Target, antibiotic biosynthesis monooxygenase from Sphingomonadales: MIRSARWIELVACPGRERDVAAFLIDALPVAQRDEGVRCWFGIRLDHSTFAIFYAFDSGEVGEAQFSAAFAEVLKDRSGSLLSQEPKIRSADVLAAKLREGD

Starting nanobody: QVQLVETGGGSVQAGDSLTLSCAASERLSSFDLLGWYRQVPGKEREPVAALLTRSGKTNYADSVEGRFTISRDNAKNTMYLRMSSLKPEDTAVYYCAAYRFGSSGRLYEYWGQGTQVTVSS

Co-folded model of the target and the binder:
Amino acid sequence: MIRSARWIELVACPGRERDVAAFLIDALPVAQRDEGVRCWFGIRLDHSTFAIFYAFDSGEVGEAQFSAAFAEVLKDRSGSLLSQEPKIRSADVLAAKLREGD
Amino acid sequence: QVQLVETGGGSVQAGDSLTLSCAASERLSSFDLLGWYRQVPGKEREPVAALLTRSGKTNYADSVEGRFTISRDNAKNTMYLRMSSLKPEDTAVYYCAAYRFGSSGRLYEYWGQGTQVTVSS
């Protein structure tokens, strides 16, 4: 049962917005291989602001190995790709609906 | 052109240890993330272990934590997966992987060809 989530806010440096978008698109296959991740979204909120939202089961580490590792690599890109450090928030999932079987 | 080559696979008994090697054609410090995946026939590849090249931090799948260790030798451009207390469910093809974040935001993903590990009860 999905019980936990992460929200990661990413603010692109001026002129780097397309680069942040490209990173989010390229990261999808990594998230797809992470079986601990029940859903994953790369999101653009406005011109310069992006987010990653992903959710996982309660009682698992949820931060599957490569998803957690990529969050750490993004912190290293502050000042070159991102205008500030990523803002990471943990959340309890109170309710969720995902279609089974797609 | 980046090349990754795994060696060290084989057949062992439950409880044995085995060390896999992955030789890279470039310096390991040129990548942002190093890792090992494994694949059982009929299933997708799953992550096993990861190593952040700048910090040296490591992460492991819950199923292998405490039994497997990822490490590297930068002088030899080689990363390792030391596997101890092997179980039949560790039987899989093991792949090494490396990732590089390009300056344009692109993520480059590189894979080895895989090495078979078979653990008999």

The site is a largely helical face of the target, where Phe23, Val30, Phe66, Phe70 and Val73 form a hydrophobic patch bordered by Asp26, Arg33, Glu72 and Arg77. All structures and binding outcomes here are computed, not measured. Numbering is sequential along each chain, with no antibody scheme. Each round mutates the incumbent, the best nanobody so far.

## Round 1: Leu52Trp + Asn59Ala

In CDR2, Leu52 rests against target Ala69 and Glu72, and Asn59 hydrogen-bonds to the backbone of target Gln65. Predicted binding is reduced. Trp52 contacts target Glu72 and Val73, while Ala59 lies against Ala64 and Gln65 without the hydrogen bond. That loss, or a shift caused by the bulky indole, may be responsible.

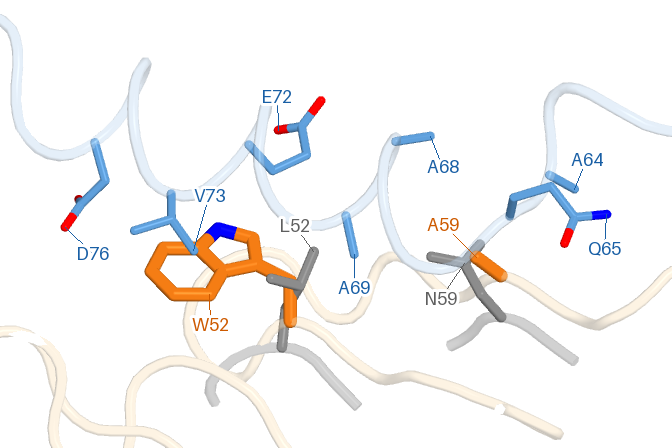
Leu52Trp + Asn59Ala beside target Gln65, Ala69, Glu72 and Val73, with old side chains gray, new ones orange and target residues blue. The close-ups each come from a single predicted structure, whose polar contacts are dashed; only those that persist from model to model count as bonds in the text.

## Round 2: Gly102Leu + Gly105Val

Both glycines are in CDR3: Gly102 grazes target Arg77, and Gly105 skims the target around Ala22 and Phe23. Predicted affinity falls sharply, and no reliable complex emerges. The loop may need glycine's small size or backbone freedom at one or both positions.

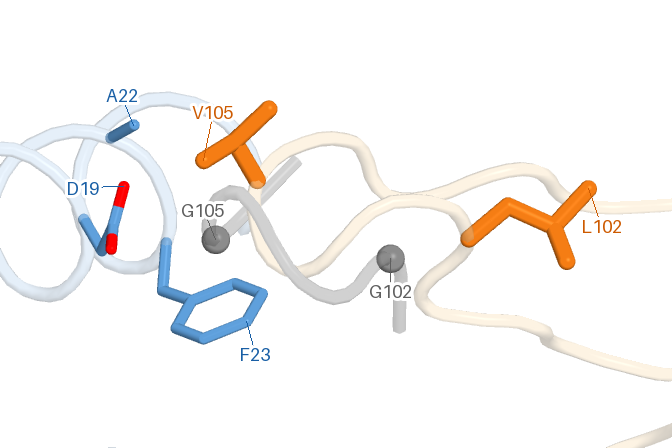
Gly102Leu + Gly105Val near target Asp19, Ala22 and Phe23.

## Round 3: Phe101Glu + Ser104Tyr

CDR3's Phe101 nestles among target Phe23, Phe70, Val73 and Arg77, while Ser104 brushes target Arg16 and Asp19. The pair is computed to be very unfavorable, leaving the binding mode uncertain. Burying a carboxylate in a greasy pocket is a likely cost, though the tyrosine may contribute.

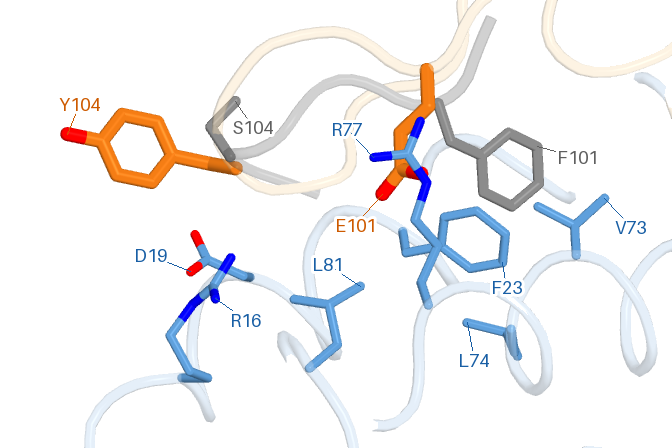
Phe101Glu + Ser104Tyr with target Arg16, Asp19, Phe23, Val73 and Arg77.

## Round 4: Phe101Lys

Here lysine alone replaces the ring in that pocket. Predicted binding is greatly reduced, with no dependable pose. The hydrophobic surroundings probably cannot accommodate a charge, and target Arg77 may also repel a positive one.

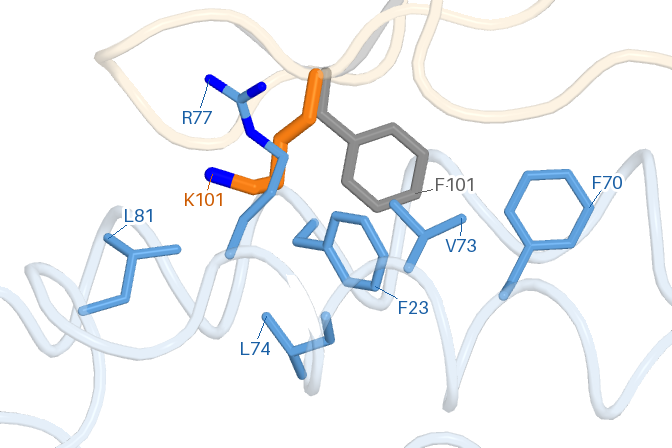
Phe101Lys among target Phe23, Phe70, Val73 and Arg77.

## Round 5: Leu33Met + Tyr99Asn + Glu109Tyr

CDR1's Leu33 covers target Phe66, Ala69 and Phe70. In CDR3, Tyr99 contacts target Val30, Phe66 and Phe70 and hydrogen-bonds to target Arg33, which also forms a salt bridge with the binder's Glu109. The combination is predicted to impair binding severely. No trustworthy complex results, plausibly because central packing and both polar links to that arginine are disturbed together.

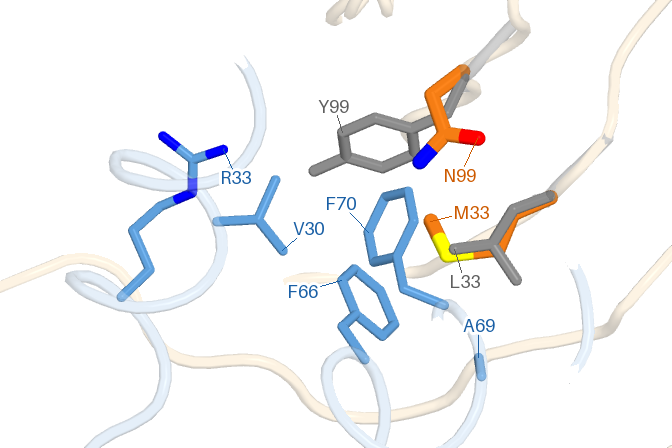
Leu33Met + Tyr99Asn overlaid on the earlier pose, with target Val30, Arg33, Phe66 and Phe70.

## Round 6: Phe101Leu + Arg106Pro + Glu109Asp

Phe101 occupies the pocket by target Phe23, while CDR3's Arg106 and Glu109 form salt bridges with target Asp26 and Arg33, respectively. Predicted affinity drops steeply, and the pose is unresolved. Proline removes a charge and constrains the loop, and aspartate has less reach than glutamate, but no single mutation can be blamed.

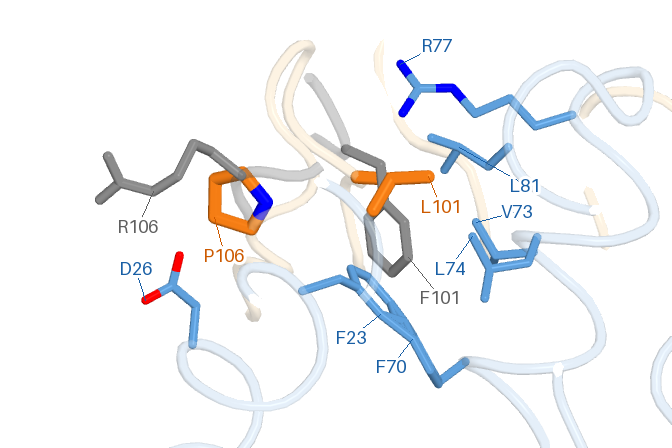
Phe101Leu + Arg106Pro near target Phe23, Asp26, Val73 and Arg77.

## Round 7: Phe101Tyr + Leu107Asn

Phe101 and its CDR3 neighbor Leu107 both touch target Phe70, and Leu107 also meets target Asp26 through packing and a backbone hydrogen bond. These mutations are predicted to be very harmful, and the nanobody finds no convincing placement. Both add polar groups where the surface probably prefers hydrocarbon.

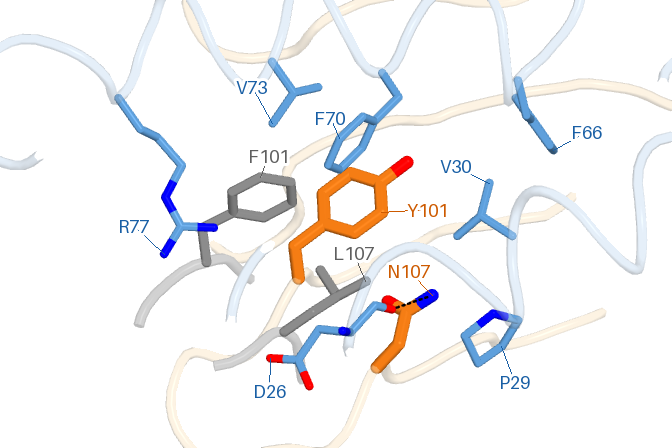
Phe101Tyr + Leu107Asn beside target Asp26, Phe70, Val73 and Arg77.

## Round 8: Leu33Phe

The binder's Leu33 sits against target Phe66, Ala69 and Phe70. Phenylalanine here is computed to be strongly unfavorable and yields no credible complex. Since the position stays hydrophobic, the likely problem is shape: a rigid ring may not fit where leucine does.

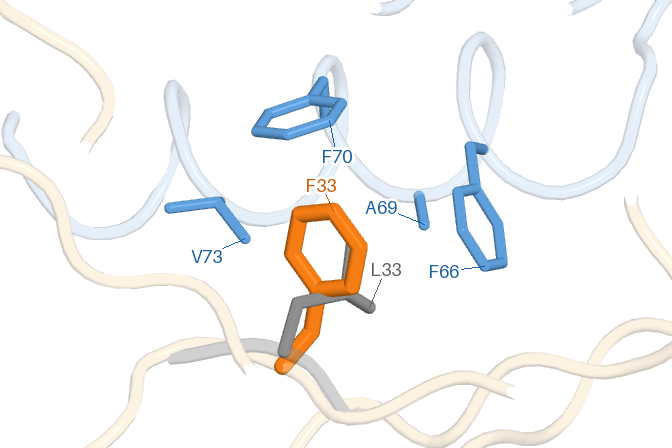
Leu33Phe overlaid on the earlier pose, with target Phe66, Ala69 and Phe70.

## Round 9: Gly35Ala + Leu52Gly + Glu109Arg

CDR1's Gly35 just reaches target Phe66, Leu52 leans on target Ala69 and Glu72, and Glu109 pairs with target Arg33. Predicted binding is much reduced, without a settled pose. Charge reversal beside that arginine and loss of the leucine's packing are both plausible causes.

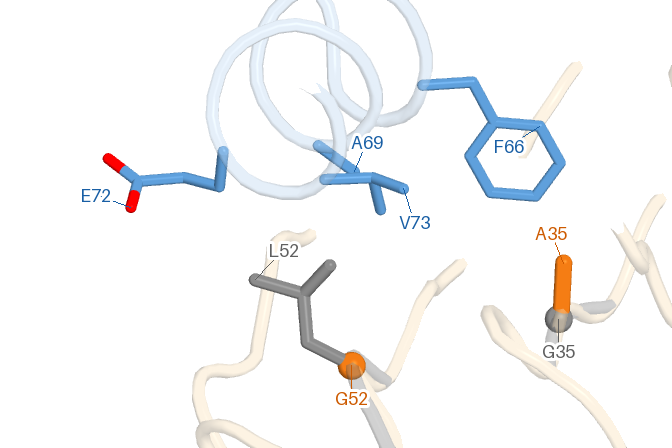
Gly35Ala + Leu52Gly overlaid on the earlier pose, with target Phe66, Ala69 and Glu72.

## Round 10: Gly35Tyr + Arg106Ser + Leu107Met

Gly35 lies at the edge of target Phe66, while Arg106 and Leu107 both engage target Asp26. Predicted affinity falls a long way, and the complex is poorly defined. Serine cannot keep the salt bridge, and a tyrosine may be crowded at position 35. Methionine's part is unknown.

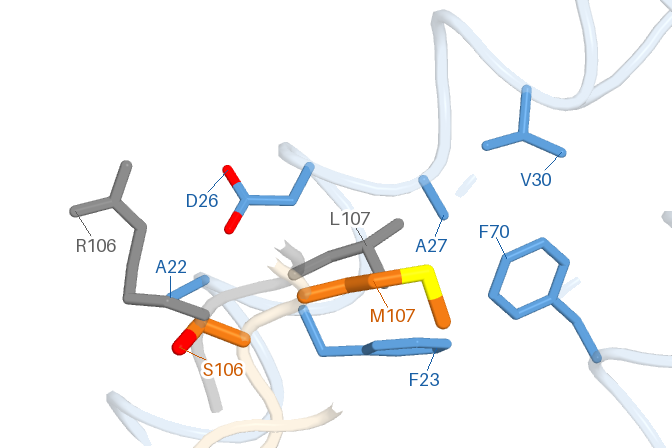
Arg106Ser + Leu107Met overlaid on the earlier pose, with target Phe23, Asp26 and Phe70.

## Round 11: Phe101Lys + Gly102Trp + Leu107Phe

Phe101 and Leu107 cover target Phe70, and Gly102 passes close to target Arg77. The set is predicted to be highly harmful, again with no reliable pose. Phe101Lys has that effect alone, so little can be learned about the added rings.

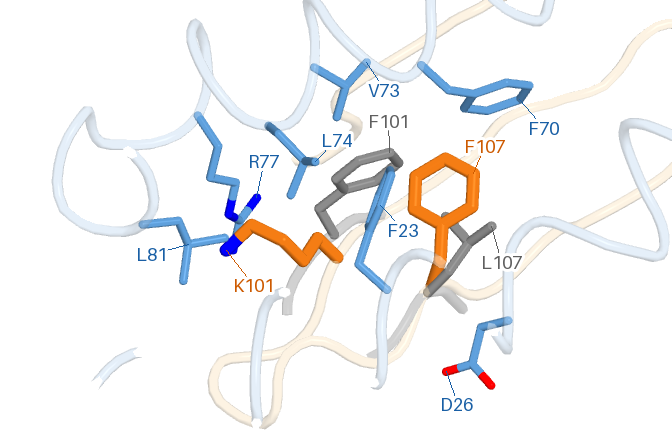
Phe101Lys + Leu107Phe with target Phe23, Asp26, Phe70 and Arg77.

## Round 12: Ser104Gly + Leu107Ile

Ser104 has only glancing contact with target Arg16 and Asp19, while Leu107 lies on target Asp26 and Phe70. Predicted binding is improved, and this variant becomes the incumbent. Ile107 keeps those contacts and the backbone hydrogen bond, and adds target Phe23 and Ala27. Gly104 stays peripheral, and the binder's Tyr99 loses touch with target Phe66. Broader packing or a more flexible loop could explain the gain.

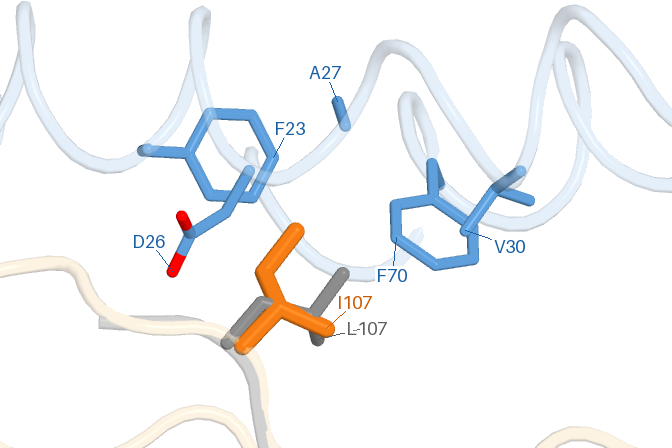
Leu107Ile among target Phe23, Asp26, Ala27 and Phe70.

## Round 13: Phe101Leu

In the new incumbent, Phe101 contacts target Phe23, Phe70 and Val73, and its backbone hydrogen-bonds to target Arg77. Predicted affinity rises, so leucine is carried forward. It keeps the hydrogen bond and trades contact with target Phe70 for packing against Arg77. A smaller nonpolar side chain may settle more comfortably here, which suggests that round 6 reflects the accompanying mutations or the earlier loop sequence.

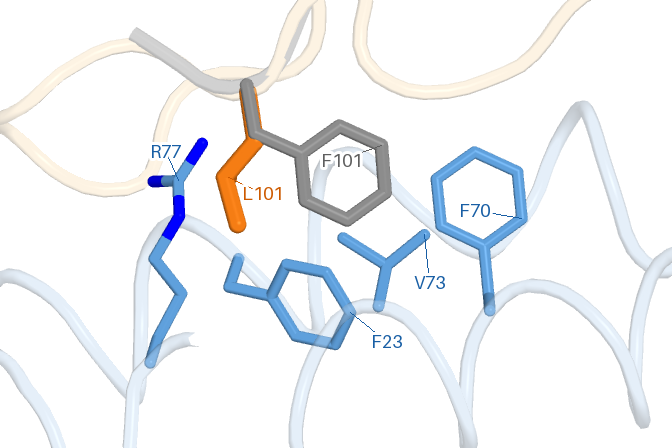
Phe101Leu with target Phe23, Phe70, Val73 and Arg77.

## Round 14: Leu52Val + Arg54Ile + Ser103Val

In CDR2, Leu52 meets target Ala69 and Glu72, and Arg54 lies against target Asp76. CDR3's Ser103 makes a backbone hydrogen bond to target Arg16. The trio is computed to be very unfavorable, and no firm pose appears. Shortening residue 52 and removing a positive charge near acidic target residues may both matter.

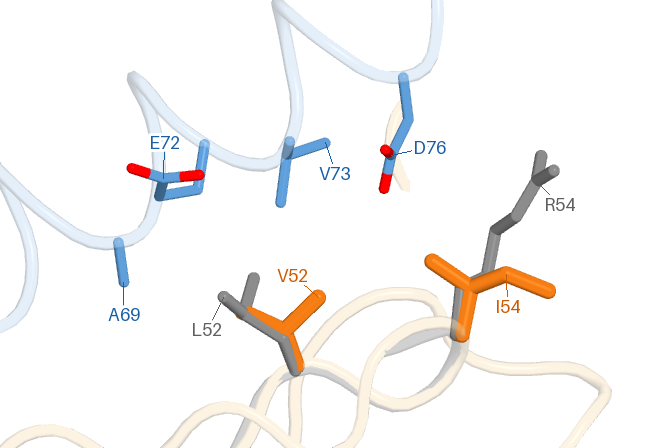
Leu52Val + Arg54Ile overlaid on the earlier pose, with target Ala69, Glu72 and Asp76.

## Round 15: Gly105Tyr

Gly105 now makes a backbone-to-backbone hydrogen bond with target Phe23. Tyrosine is predicted to impair binding greatly. It contacts target Leu81 instead, and hydrogen bonds from the binder's Tyr99 to target Arg33 and from Ser103 to target Arg16 also disappear. A side chain here probably pushes CDR3 out of its close fit.

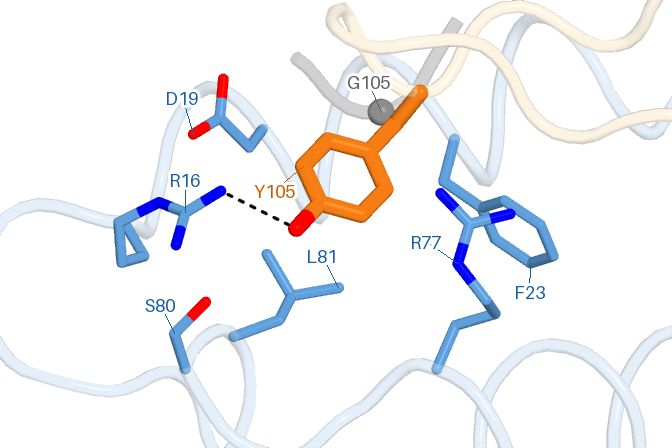
Gly105Tyr near target Arg16, Phe23 and Leu81.

## Round 16: Leu52Trp + Arg54Lys + Gly104Val

Leu52 and Arg54 line the target helix from Ala69 to Asp76, while Gly104 skirts target Arg16, Asp19 and Ala22. Predicted binding is heavily reduced, and the placement is uncertain. Tryptophan, shared with round 1, is a suspect, though it is never tested alone.

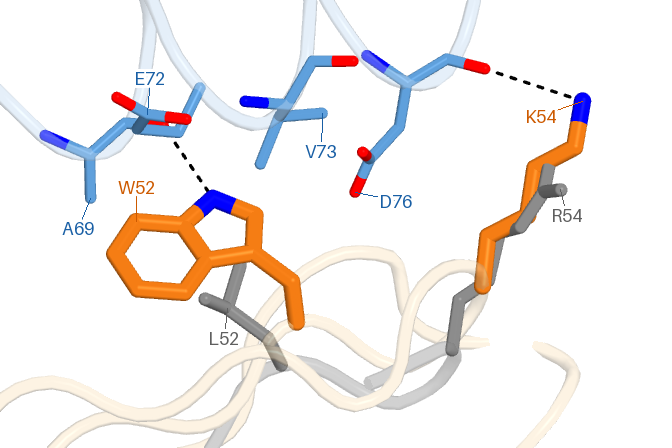
Leu52Trp + Arg54Lys beside target Ala69, Glu72, Val73 and Asp76.

## Round 17: Gly105Asn + Arg106Ser

Gly105 bonds to the backbone of target Phe23, and Arg106 forms the salt bridge with target Asp26. Predicted affinity plunges, with no well-defined complex. The pair probably crowds the loop's close approach while removing its charge pairing.

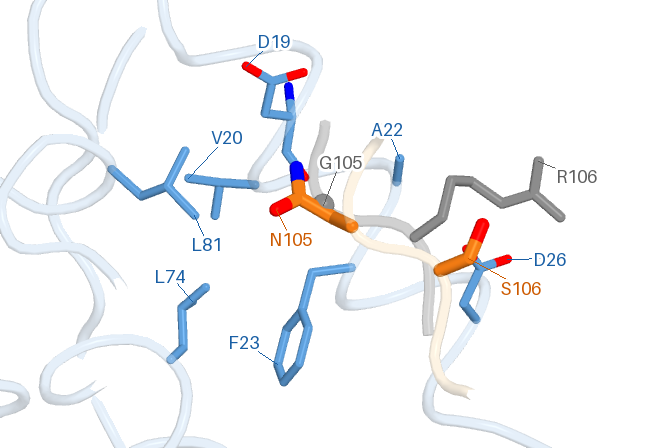
Gly105Asn + Arg106Ser near target Ala22, Phe23 and Asp26.

## Round 18: Gly35Pro + Tyr99Gly + Arg106Tyr

Gly35 has no consistent target contact, Tyr99 engages target Arg33 and Phe70, and Arg106 pairs with target Asp26. Together the mutations are predicted to be severely harmful, giving no dependable pose. Losing both anchoring side chains could suffice, and proline may also distort the nanobody's strand.

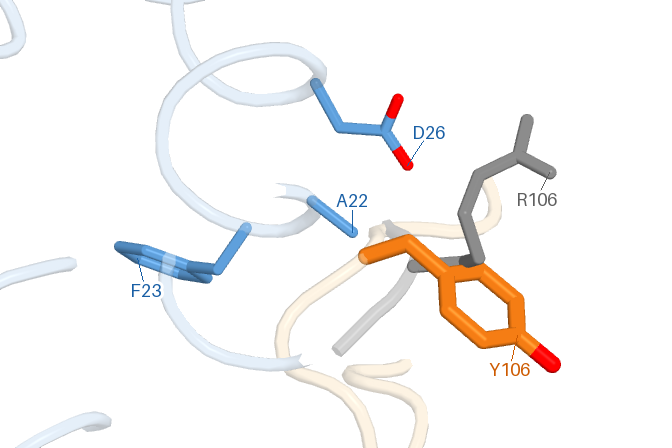
Arg106Tyr overlaid on the earlier pose, with target Ala22, Phe23 and Asp26.

## Round 19: Arg54Lys + Gly104Thr + Ile107Leu

Arg54 rests on target Asp76, Gly104 grazes target Arg16, Asp19 and Ala22, and Ile107 contacts target Phe23, Asp26, Ala27 and Phe70. The combination is predicted to improve binding and becomes the incumbent. Lys54 and Thr104 touch the same residues as their predecessors. Leu107 gives up target Ala27, while the binder's Tyr99 regains target Val30. These small shifts do not clearly explain the gain, but they show that isoleucine is not required at position 107.

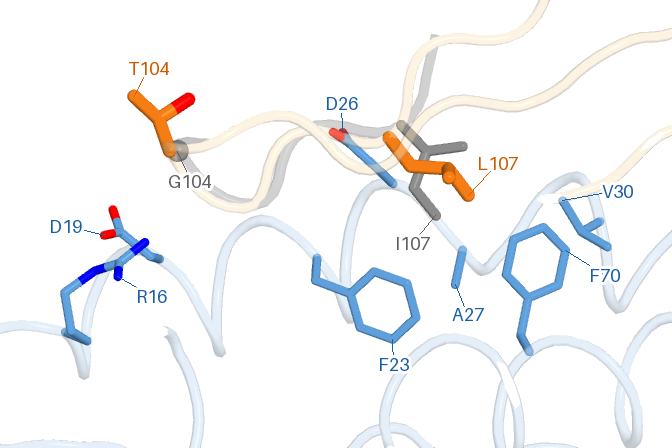
Gly104Thr + Ile107Leu with target Arg16, Asp19, Phe23, Asp26 and Phe70.

## What the predictions favor

The best design overall comes from round 19: QVQLVETGGGSVQAGDSLTLSCAASERLSSFDLLGWYRQVPGKEREPVAALLTKSGKTNYADSVEGRFTISRDNAKNTMYLRMSSLKPEDTAVYYCAAYRLGSTGRLYEYWGQGTQVTVSS

It differs from the start by Arg54Lys + Phe101Leu + Ser104Thr. Its predicted binding is much improved, and its interface is modelled with confidence.

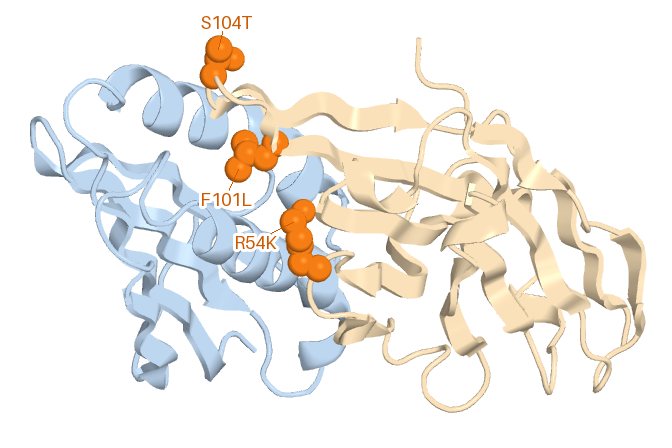
The whole final complex, with the target pale blue, the nanobody pale orange and side chains that differ from the start as orange spheres.

The predictions favor a closely fitted hydrophobic center. The binder's Leu33 and Tyr99 cover target Phe66 and Phe70, Leu101 sits between target Phe23, Val73 and Arg77, and leucine or isoleucine at 107 spans target Phe23, Asp26 and Phe70. Gly105 lets the loop approach the target's backbone.

Around that center, the favored designs match the target's charges: binder Arg106 to Asp26, Glu109 to Arg33, Asp32 to Arg77 and Lys57 to Glu72, with lysine or arginine at 54 beside Asp76. They also keep Leu52 against target Ala69 and Glu72, while peripheral position 104 accepts serine, glycine or threonine. Support for these outer positions comes from contacts and combined mutations, so it is less direct.

The clearest things to avoid, each predicted to be very harmful alone, are lysine at binder position 101, phenylalanine at 33 and tyrosine at 105. More tentatively, the predictions argue against any charge at 101, replacing the glycines at 35, 102 and 105, or breaking the salt bridges to target Asp26 and Arg33.